The target is a cupin type-2 domain-containing protein from Actinomycetes: MIGMRIAGGLLAVATLTAATACSTSDQTTHAKGTTAATASPAAMASSRPTETLKPLLQQALPNVKGKTFTSAIVDFPPNASALPHRHGKAFVYAYVLEGTVRSKLDDKPVTTYHQGENWVEQPGAHHVLTENVSSTKPAKLLVVFVSNTGDKLKVDDPKS

The starting design is an 81-residue minibinder: DEQRLKKAFGRFLKAGAELTQGINTPQAPALFAELERRFADVERAAGRVPPTEDTEALHLFYPALKAYFAYLRRAFRRAQQ

The predicted pose of the binder on its target:
């Protein structure tokens, strides 16, 4: 029937609708800027722009059991800063495509990364600071996650 | 040498992103050729970095890059039909 094959999957999507339509705080909150992601309690507490994530690929790895490869471009507008977060059990590789960012992992020192530079985040790492150093130029990261299939890729620190 | 492998990863991943964004453009064949060259660089660099405590995570990442390359090759072939 019309859209019935999509509707068959949409019964499962009713769960996704609750996750994606009702709240920007659960999964891809910064990707839902139009649904007041910037108006969420966390976003209202911060005056700095937040980063946005544009997925490129998400694919189960046939040669690494139970793991999923996810790649994305993360845009940091001028002055943008990410909330402190973790990537759970994911292994993360980050590469600076454009601009300059500062990053702090766990208790390690704040490090500045320029275009063409990279870092890794071990499973369980706390990404305390991620920010664009420029007030006038954007920055972009290419970020790759290798995670357990089905795991959330980013969990922001609890509020207060 | 570890840094060379990390750089090879970055260049390959950048080429993959560029192909993904340009897959339906006249530049797609050139973007795929660049991707192939960057993957060959990854293969060469990985073969020169022995697995140690310092490189273990990078060697676990390499199988993921192989699968990503295979996916992109299939996507490119479909787009050229």
């Amino acid at each position: 029937m019309i859209g019935m094959r999509i509707a068959g999957g949409l019964l499962a999507v009713a769960t996704l609708t609750a996750a994606t339509a009702c709240s920007t705080s659960d999964q891809t909150t910064h990707a839902k800027g139009t649904t007041a992601a910037t108006a969420s309690p966390a976003a209202m507490a911060s005056s700095r722009p937040t980063e946005t994530l544009k997925p490129l690929l998400q694919q189960a790895l046939p040669n690494v059991k139970g793991k999923t490869f996810t790649s994305a471009i993360v845009d940091f507008p001028p002055n943008a800063s990410a909330l402190p977060h973790r990537h759970g059990k994911a292994f993360v590789y980050a590469y600076v495509l454009e601009g300059t960012v500062r990053s702090k992992l766990d208790d390690k020192p704040v490090t500045t990364y320029h275009q063409g530079e990279n870092w890794v985040e071990q499973p369980g790492a706390h990404h305390v600071l991620t920010e664009n150093v420029s007030s006038t130029k954007p920055a972009k990261l290419l970020v790759v996650f290798v995670s357990n299939t089905g795991d959330k890729l980013k969990v922001d620190d609890p509020k207060s | 040498d570890e840094q060379r492998l990390k750089k090879a990863f970055g260049r390959f991943l950048k080429a993959g992103a560029e192909l993904t964004q340009g897959i339906n453009t006249p530049q797609a064949p050139a973007l795929f050729a660049e991707l192939e060259r960057r993957f060959a660089d990854v293969e060469r660099a990985a073969g020169r970095v022995p697995p140690t405590e310092d490189t273990e995570a990078l060697h676990l990442f390499y199988p993921a890059l192989k699968a990503y390359f295979a996916y992109l090759r299939r996507a490119f072939r479909r787009a050229q039909q």

The site is a largely hydrophobic face built from the target's β-strands, bordered by loops. Binder helix 1 lies across target Y93, Y95, L97, L142 and V144, while helix 3 covers target F91, V146, F69 and L57. Every structure and effect on binding described here is a prediction model's estimate, presumably reasonable but never measured. Target residues are always marked as such, and the rest belong to the binder.

The first candidate, Q21R in helix 1, is predicted to bind more weakly than the start. Q21 only grazes target I73, and with arginine the binder cannot be placed reliably. A long, charged side chain may suit this nonpolar spot poorly, but so faint a contact explains little.

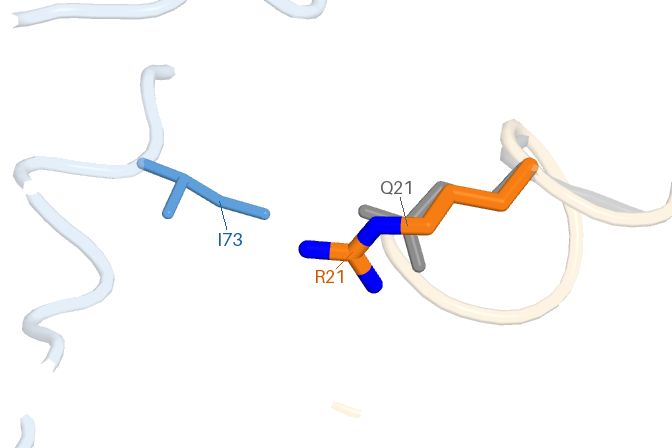
Q21R laid onto the earlier pose near target I73, with the old side chain gray, the new one orange and target residues blue. These views use one predicted model apiece and draw its polar contacts as dashes; some don't hold up in repeat predictions, and the text doesn't count them.

K6T and K14Y, made together in helix 1, are computed to be unfavorable. In the start, K6 has a backbone hydrogen bond to target Y93, and K14 rests against target Y95 and L97. The candidate has no dependable pose, and neither mutation can be blamed alone.

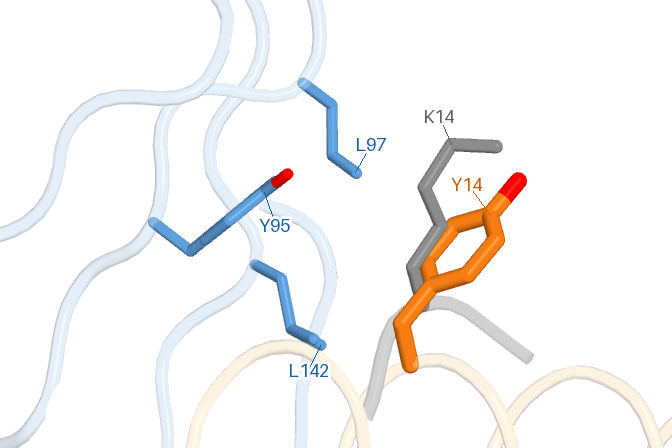
K14Y with target Y95, L97 and L142.

R11H, also in helix 1, leaves predicted binding about the same. Arginine skims target Y95, whereas histidine settles against it. The closer contact brings no evident benefit, so R11 stays.

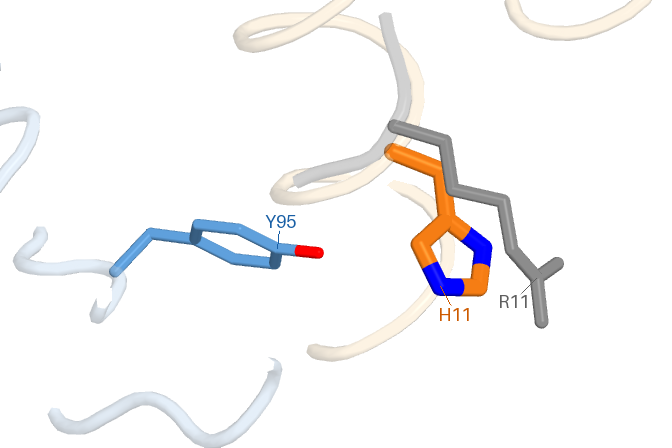
R11H beside target Y95.

G10I is inferior by the score. G10 sits where helix 1 makes a backbone hydrogen bond to target Y93. Having no side chain, glycine lets a helix approach a sheet closely. Isoleucine probably obstructs that approach, and the binder's placement becomes uncertain.

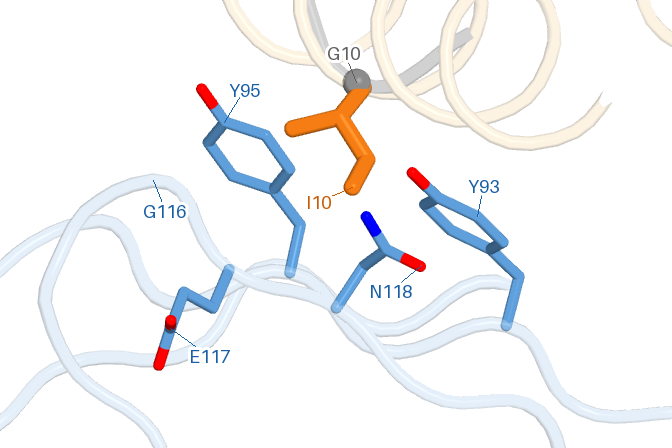
G10I laid onto the earlier pose, with target Y93, Y95 and N118.

With F9Y, the binder is predicted to bind more weakly. F9 in helix 1 leans on target Y93, and adding a hydroxyl leaves no trustworthy pose. The polar group may be awkward to accommodate in this version of the interface, though the contacts do not show why.

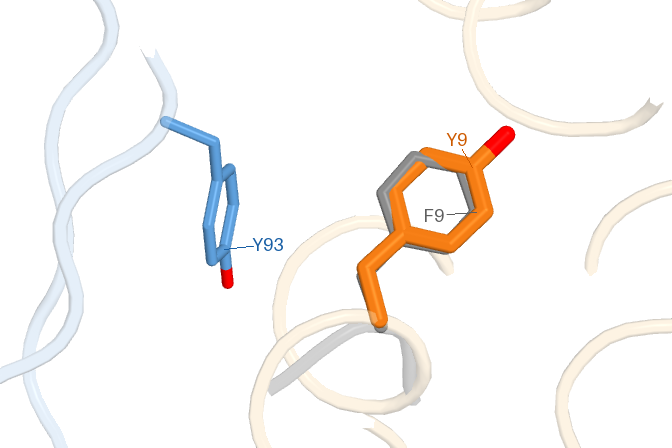
F9Y laid onto the earlier pose beside target Y93.

The next candidate, G10V, is computed to be unfavorable. Valine is smaller than isoleucine, yet it too gives no reliable pose in place of glycine's close fit at target Y93. Both residues branch right beside the backbone, which suggests there is little room here.

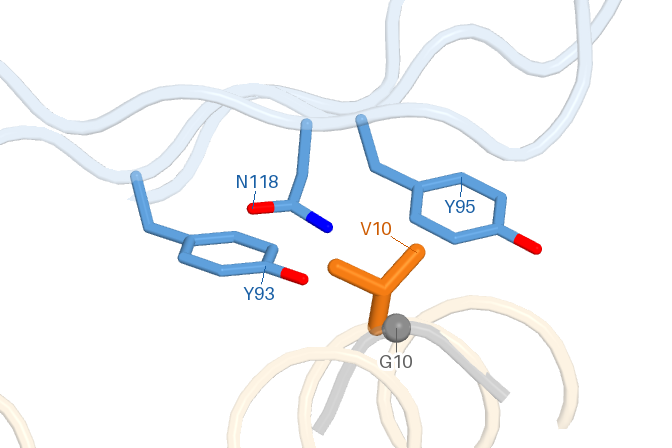
G10V laid onto the earlier pose, with target Y93, Y95 and N118.

In helix 3, Y68L combined with Y71R is inferior by the score. Both tyrosines contact target L57, with Y68 also reaching target F69 and Y71 reaching target Q59. Removing both rings plausibly strips away a broad nonpolar cover, and the complex is no longer modelled with confidence. The start remains the best design so far.

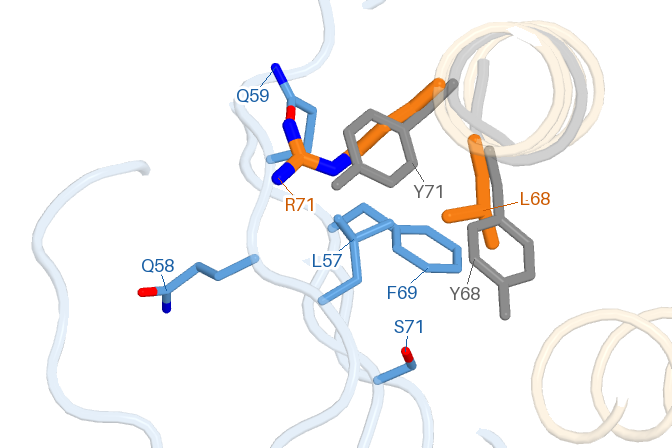
Y68L and Y71R laid onto the earlier pose, with target L57, Q59 and F69.

A17Y is predicted to bind far more tightly. From helix 1, alanine's methyl group meets only target L142, while tyrosine extends to target L56, I73 and L97. The ring appears to fill a hydrophobic space that alanine leaves open, bridging residues that are distant in the target's sequence. This becomes the best design so far, and Y17 is carried forward.

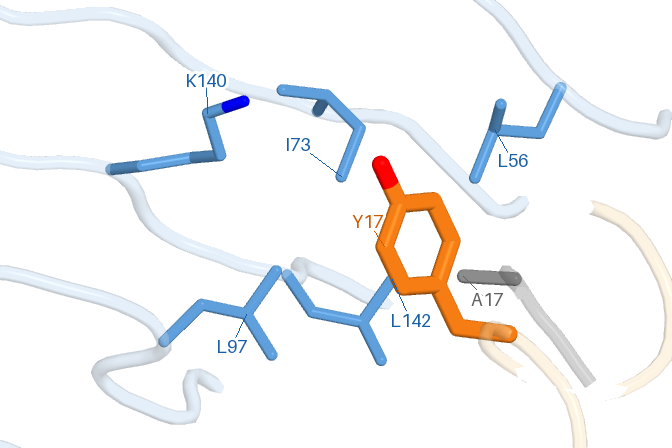
A17Y among target L56, I73, L97 and L142.

Adding F9Y and K14R makes no appreciable difference by the score. Position 9 still lies against target Y93, and position 14 against target Y95. F9Y alone was unfavorable earlier, so either Y17 steadies the interface enough to tolerate it or R14 compensates. Neither mutation is kept.

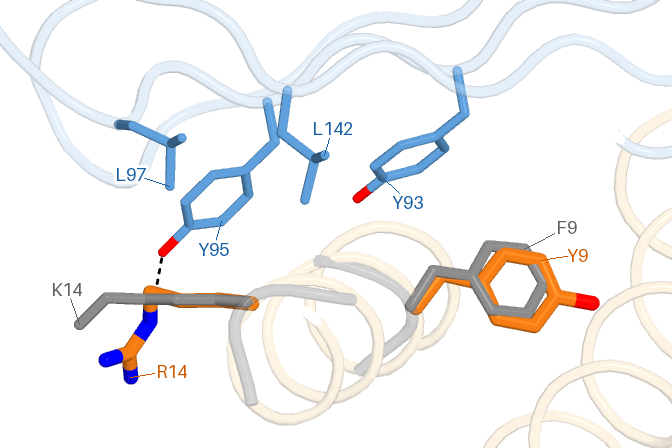
F9Y and K14R with target Y93, Y95, L97 and L142.

The pair K7N and A57N is computed to be favorable. In helix 1, K7 only brushes target Y93 and N118, whereas N7 hydrogen-bonds to the latter. In helix 3, N57 keeps alanine's contact with target F91, adds one with target P123 and hydrogen-bonds to target Q122. Elsewhere, Q3 gains a hydrogen bond to target N118, and K6 meets target V120. Short amides can both donate and accept hydrogen bonds, which may suit these polar margins, but the credit cannot be divided between them. Both join the best design so far.

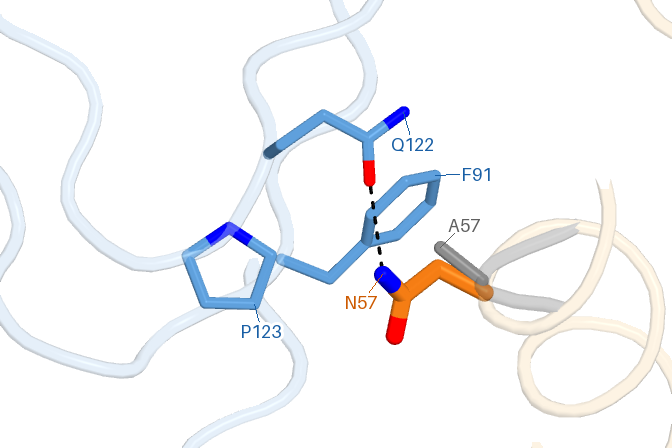
A57N with target F91, Q122 and P123.

A candidate with F61L is predicted to bind more weakly. F61 projects from helix 3 into a cluster of target F91, Y93, V144 and V146. Leucine reaches the same residues, but probably fills the space less fully and cannot make ring-to-ring contacts. L13, K14 and L58 gain contacts, while the backbone hydrogen bond between P63 and target N63 disappears. F61 stays.

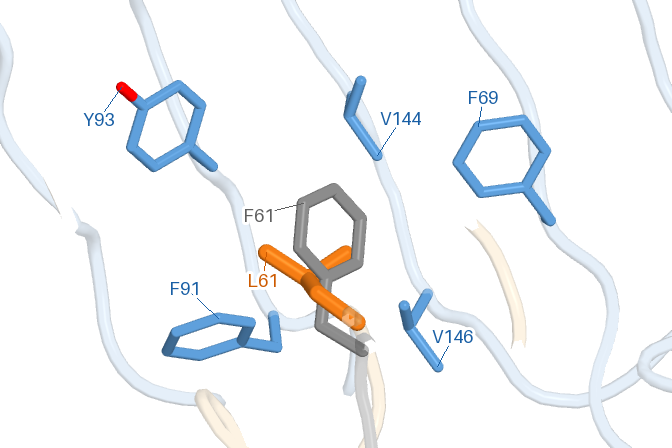
F61L with the old binder laid onto the new pose, among target F91, Y93, V144 and V146.

By the score, Y68E is inferior. Glutamate still lies against target L57 and F69, but it puts a charge where an aromatic ring covered nonpolar side chains, presumably at a cost in lost hydration. Helix 1 picks up some contacts, yet Y17 loses target L56, N57 loses target P123, and P63 loses its hydrogen bond to target N63. Y68 is retained.

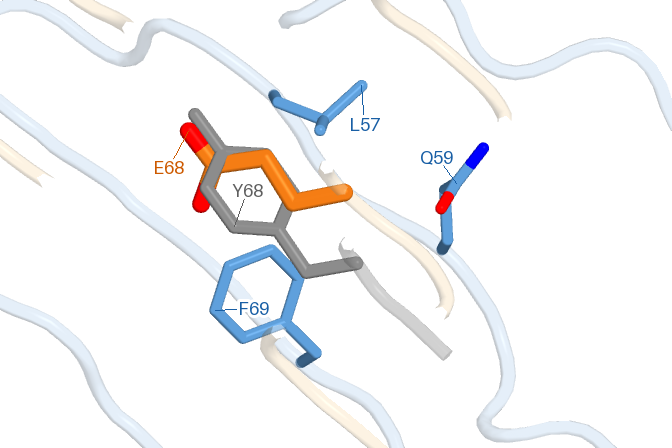
Y68E with target L57, Q59 and F69.

P63E, in helix 3, is superior by the score. Glutamate preserves the backbone hydrogen bond to target N63 and gives up proline's contact with target V64, while L60 now nestles against target V64 and V146. Proline tends to distort a helix, so the benefit may come from a better-seated helix more than from the new charge. E63 is carried forward alongside N7, Y17 and N57.

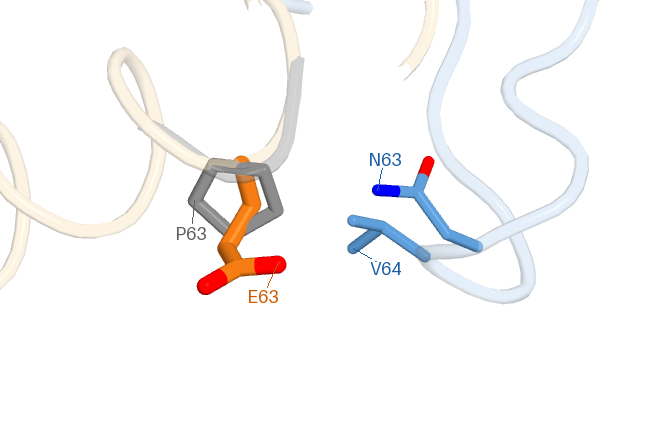
P63E beside target N63 and V64.

A64G is computed to be roughly neutral. Alanine in helix 3 rests on target L61, while glycine makes only glancing contact with target L61 and F69. New contacts may offset the loss: L60 reaches target K67, and E63 meets target V64 and adds a hydrogen bond to target N63. A64 stays.

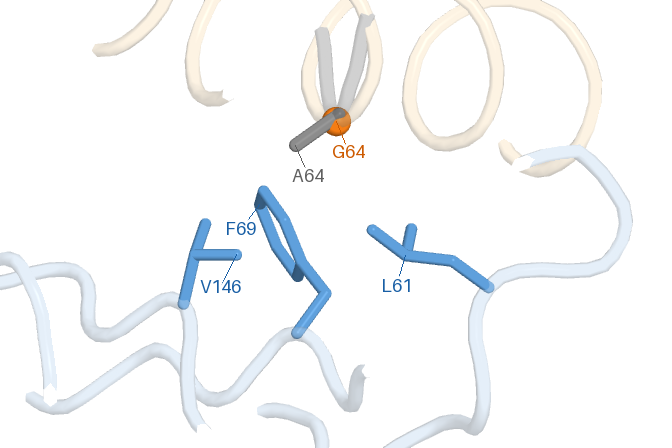
A64G with target L61, F69 and V146.

Predicted binding is essentially unchanged by A67Q. Alanine, a turn further along helix 3, touches target P62. Glutamine spreads over target L61, P62 and N63, and E63 gains a hydrogen bond to target N63. Holding a flexible side chain against a loop may cost as much as it returns, and the mutation is not kept.

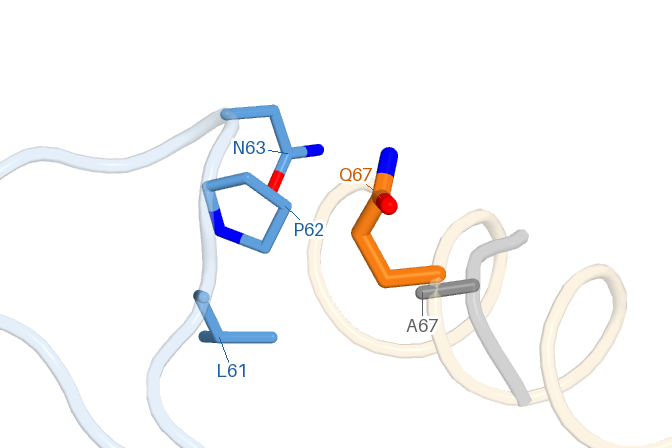
A67Q beside target L61, P62 and N63.

Together, L13H and E63V are computed to be unfavorable. L13 in helix 1 contacts target Y93 and V144, and histidine trades the first of these for target L142. V63 keeps the backbone hydrogen bond to target N63, while K14 and Y17 gain contacts. A polar ring among hydrophobic residues could be responsible, as could valine's poor fit to a helix. Both are discarded.

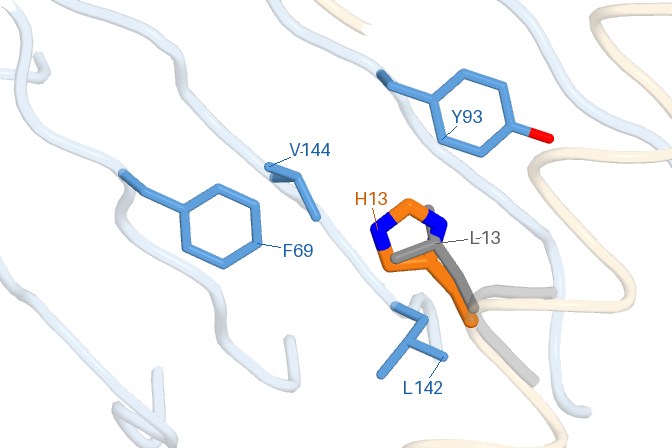
L13H among target F69, Y93, L142 and V144.

L60V comes out about level with the best design so far by the score. Leucine in helix 3 sits against target V64 and V146, which the shorter valine scarcely reaches. These contacts therefore seem to contribute little by themselves, and L60 stays.

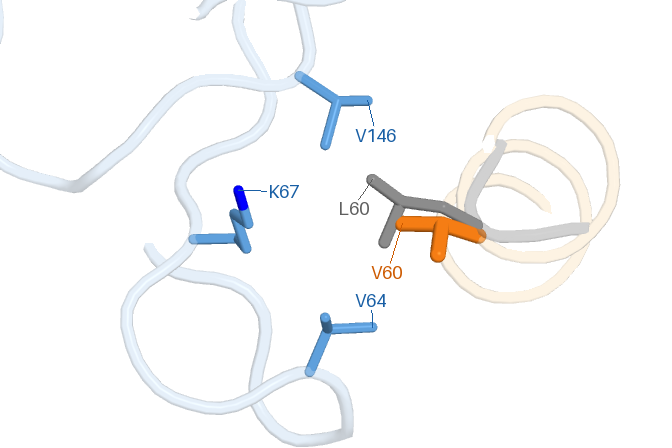
L60V with target V64, K67 and V146.

The best design overall carries K7N, A17Y, A57N and P63E: DEQRLKNAFGRFLKAGYELTQGINTPQAPALFAELERRFADVERAAGRVPPTEDTENLHLFYEALKAYFAYLRRAFRRAQQ

It is predicted to bind far more tightly than the start, and its interface is modelled with confidence.

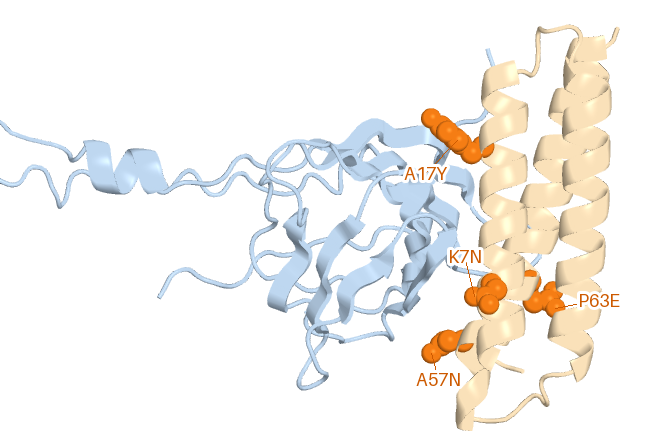
The final complex, with the target pale blue, the binder pale orange and the side chains that differ from the start as orange spheres.

Against this target, the predictions favor aromatic side chains spread over the hydrophobic strands. The clearest case is Y17, against target L56, I73 and L97. F61 is preferred to leucine in the cluster around target F91 and Y93, and Y68 to glutamate over target L57 and F69. F9, L13 and Y71 extend this cover, although the evidence for F9 depends on context and the other two were changed only in pairs. Position 10 favors glycine, apparently so that helix 1 can lie close to target Y93.

At the margins, the predictions favor the asparagine pair at positions 7 and 57, hydrogen-bonded to target N118 and Q122, and glutamate over proline at 63. Positions 11, 60, 64 and 67 tolerate the mutations tried, whether these add contact or remove it. The computed outcomes argue against branched side chains at 10, arginine at 21, and smaller or charged replacements for the aromatic rings of helix 3.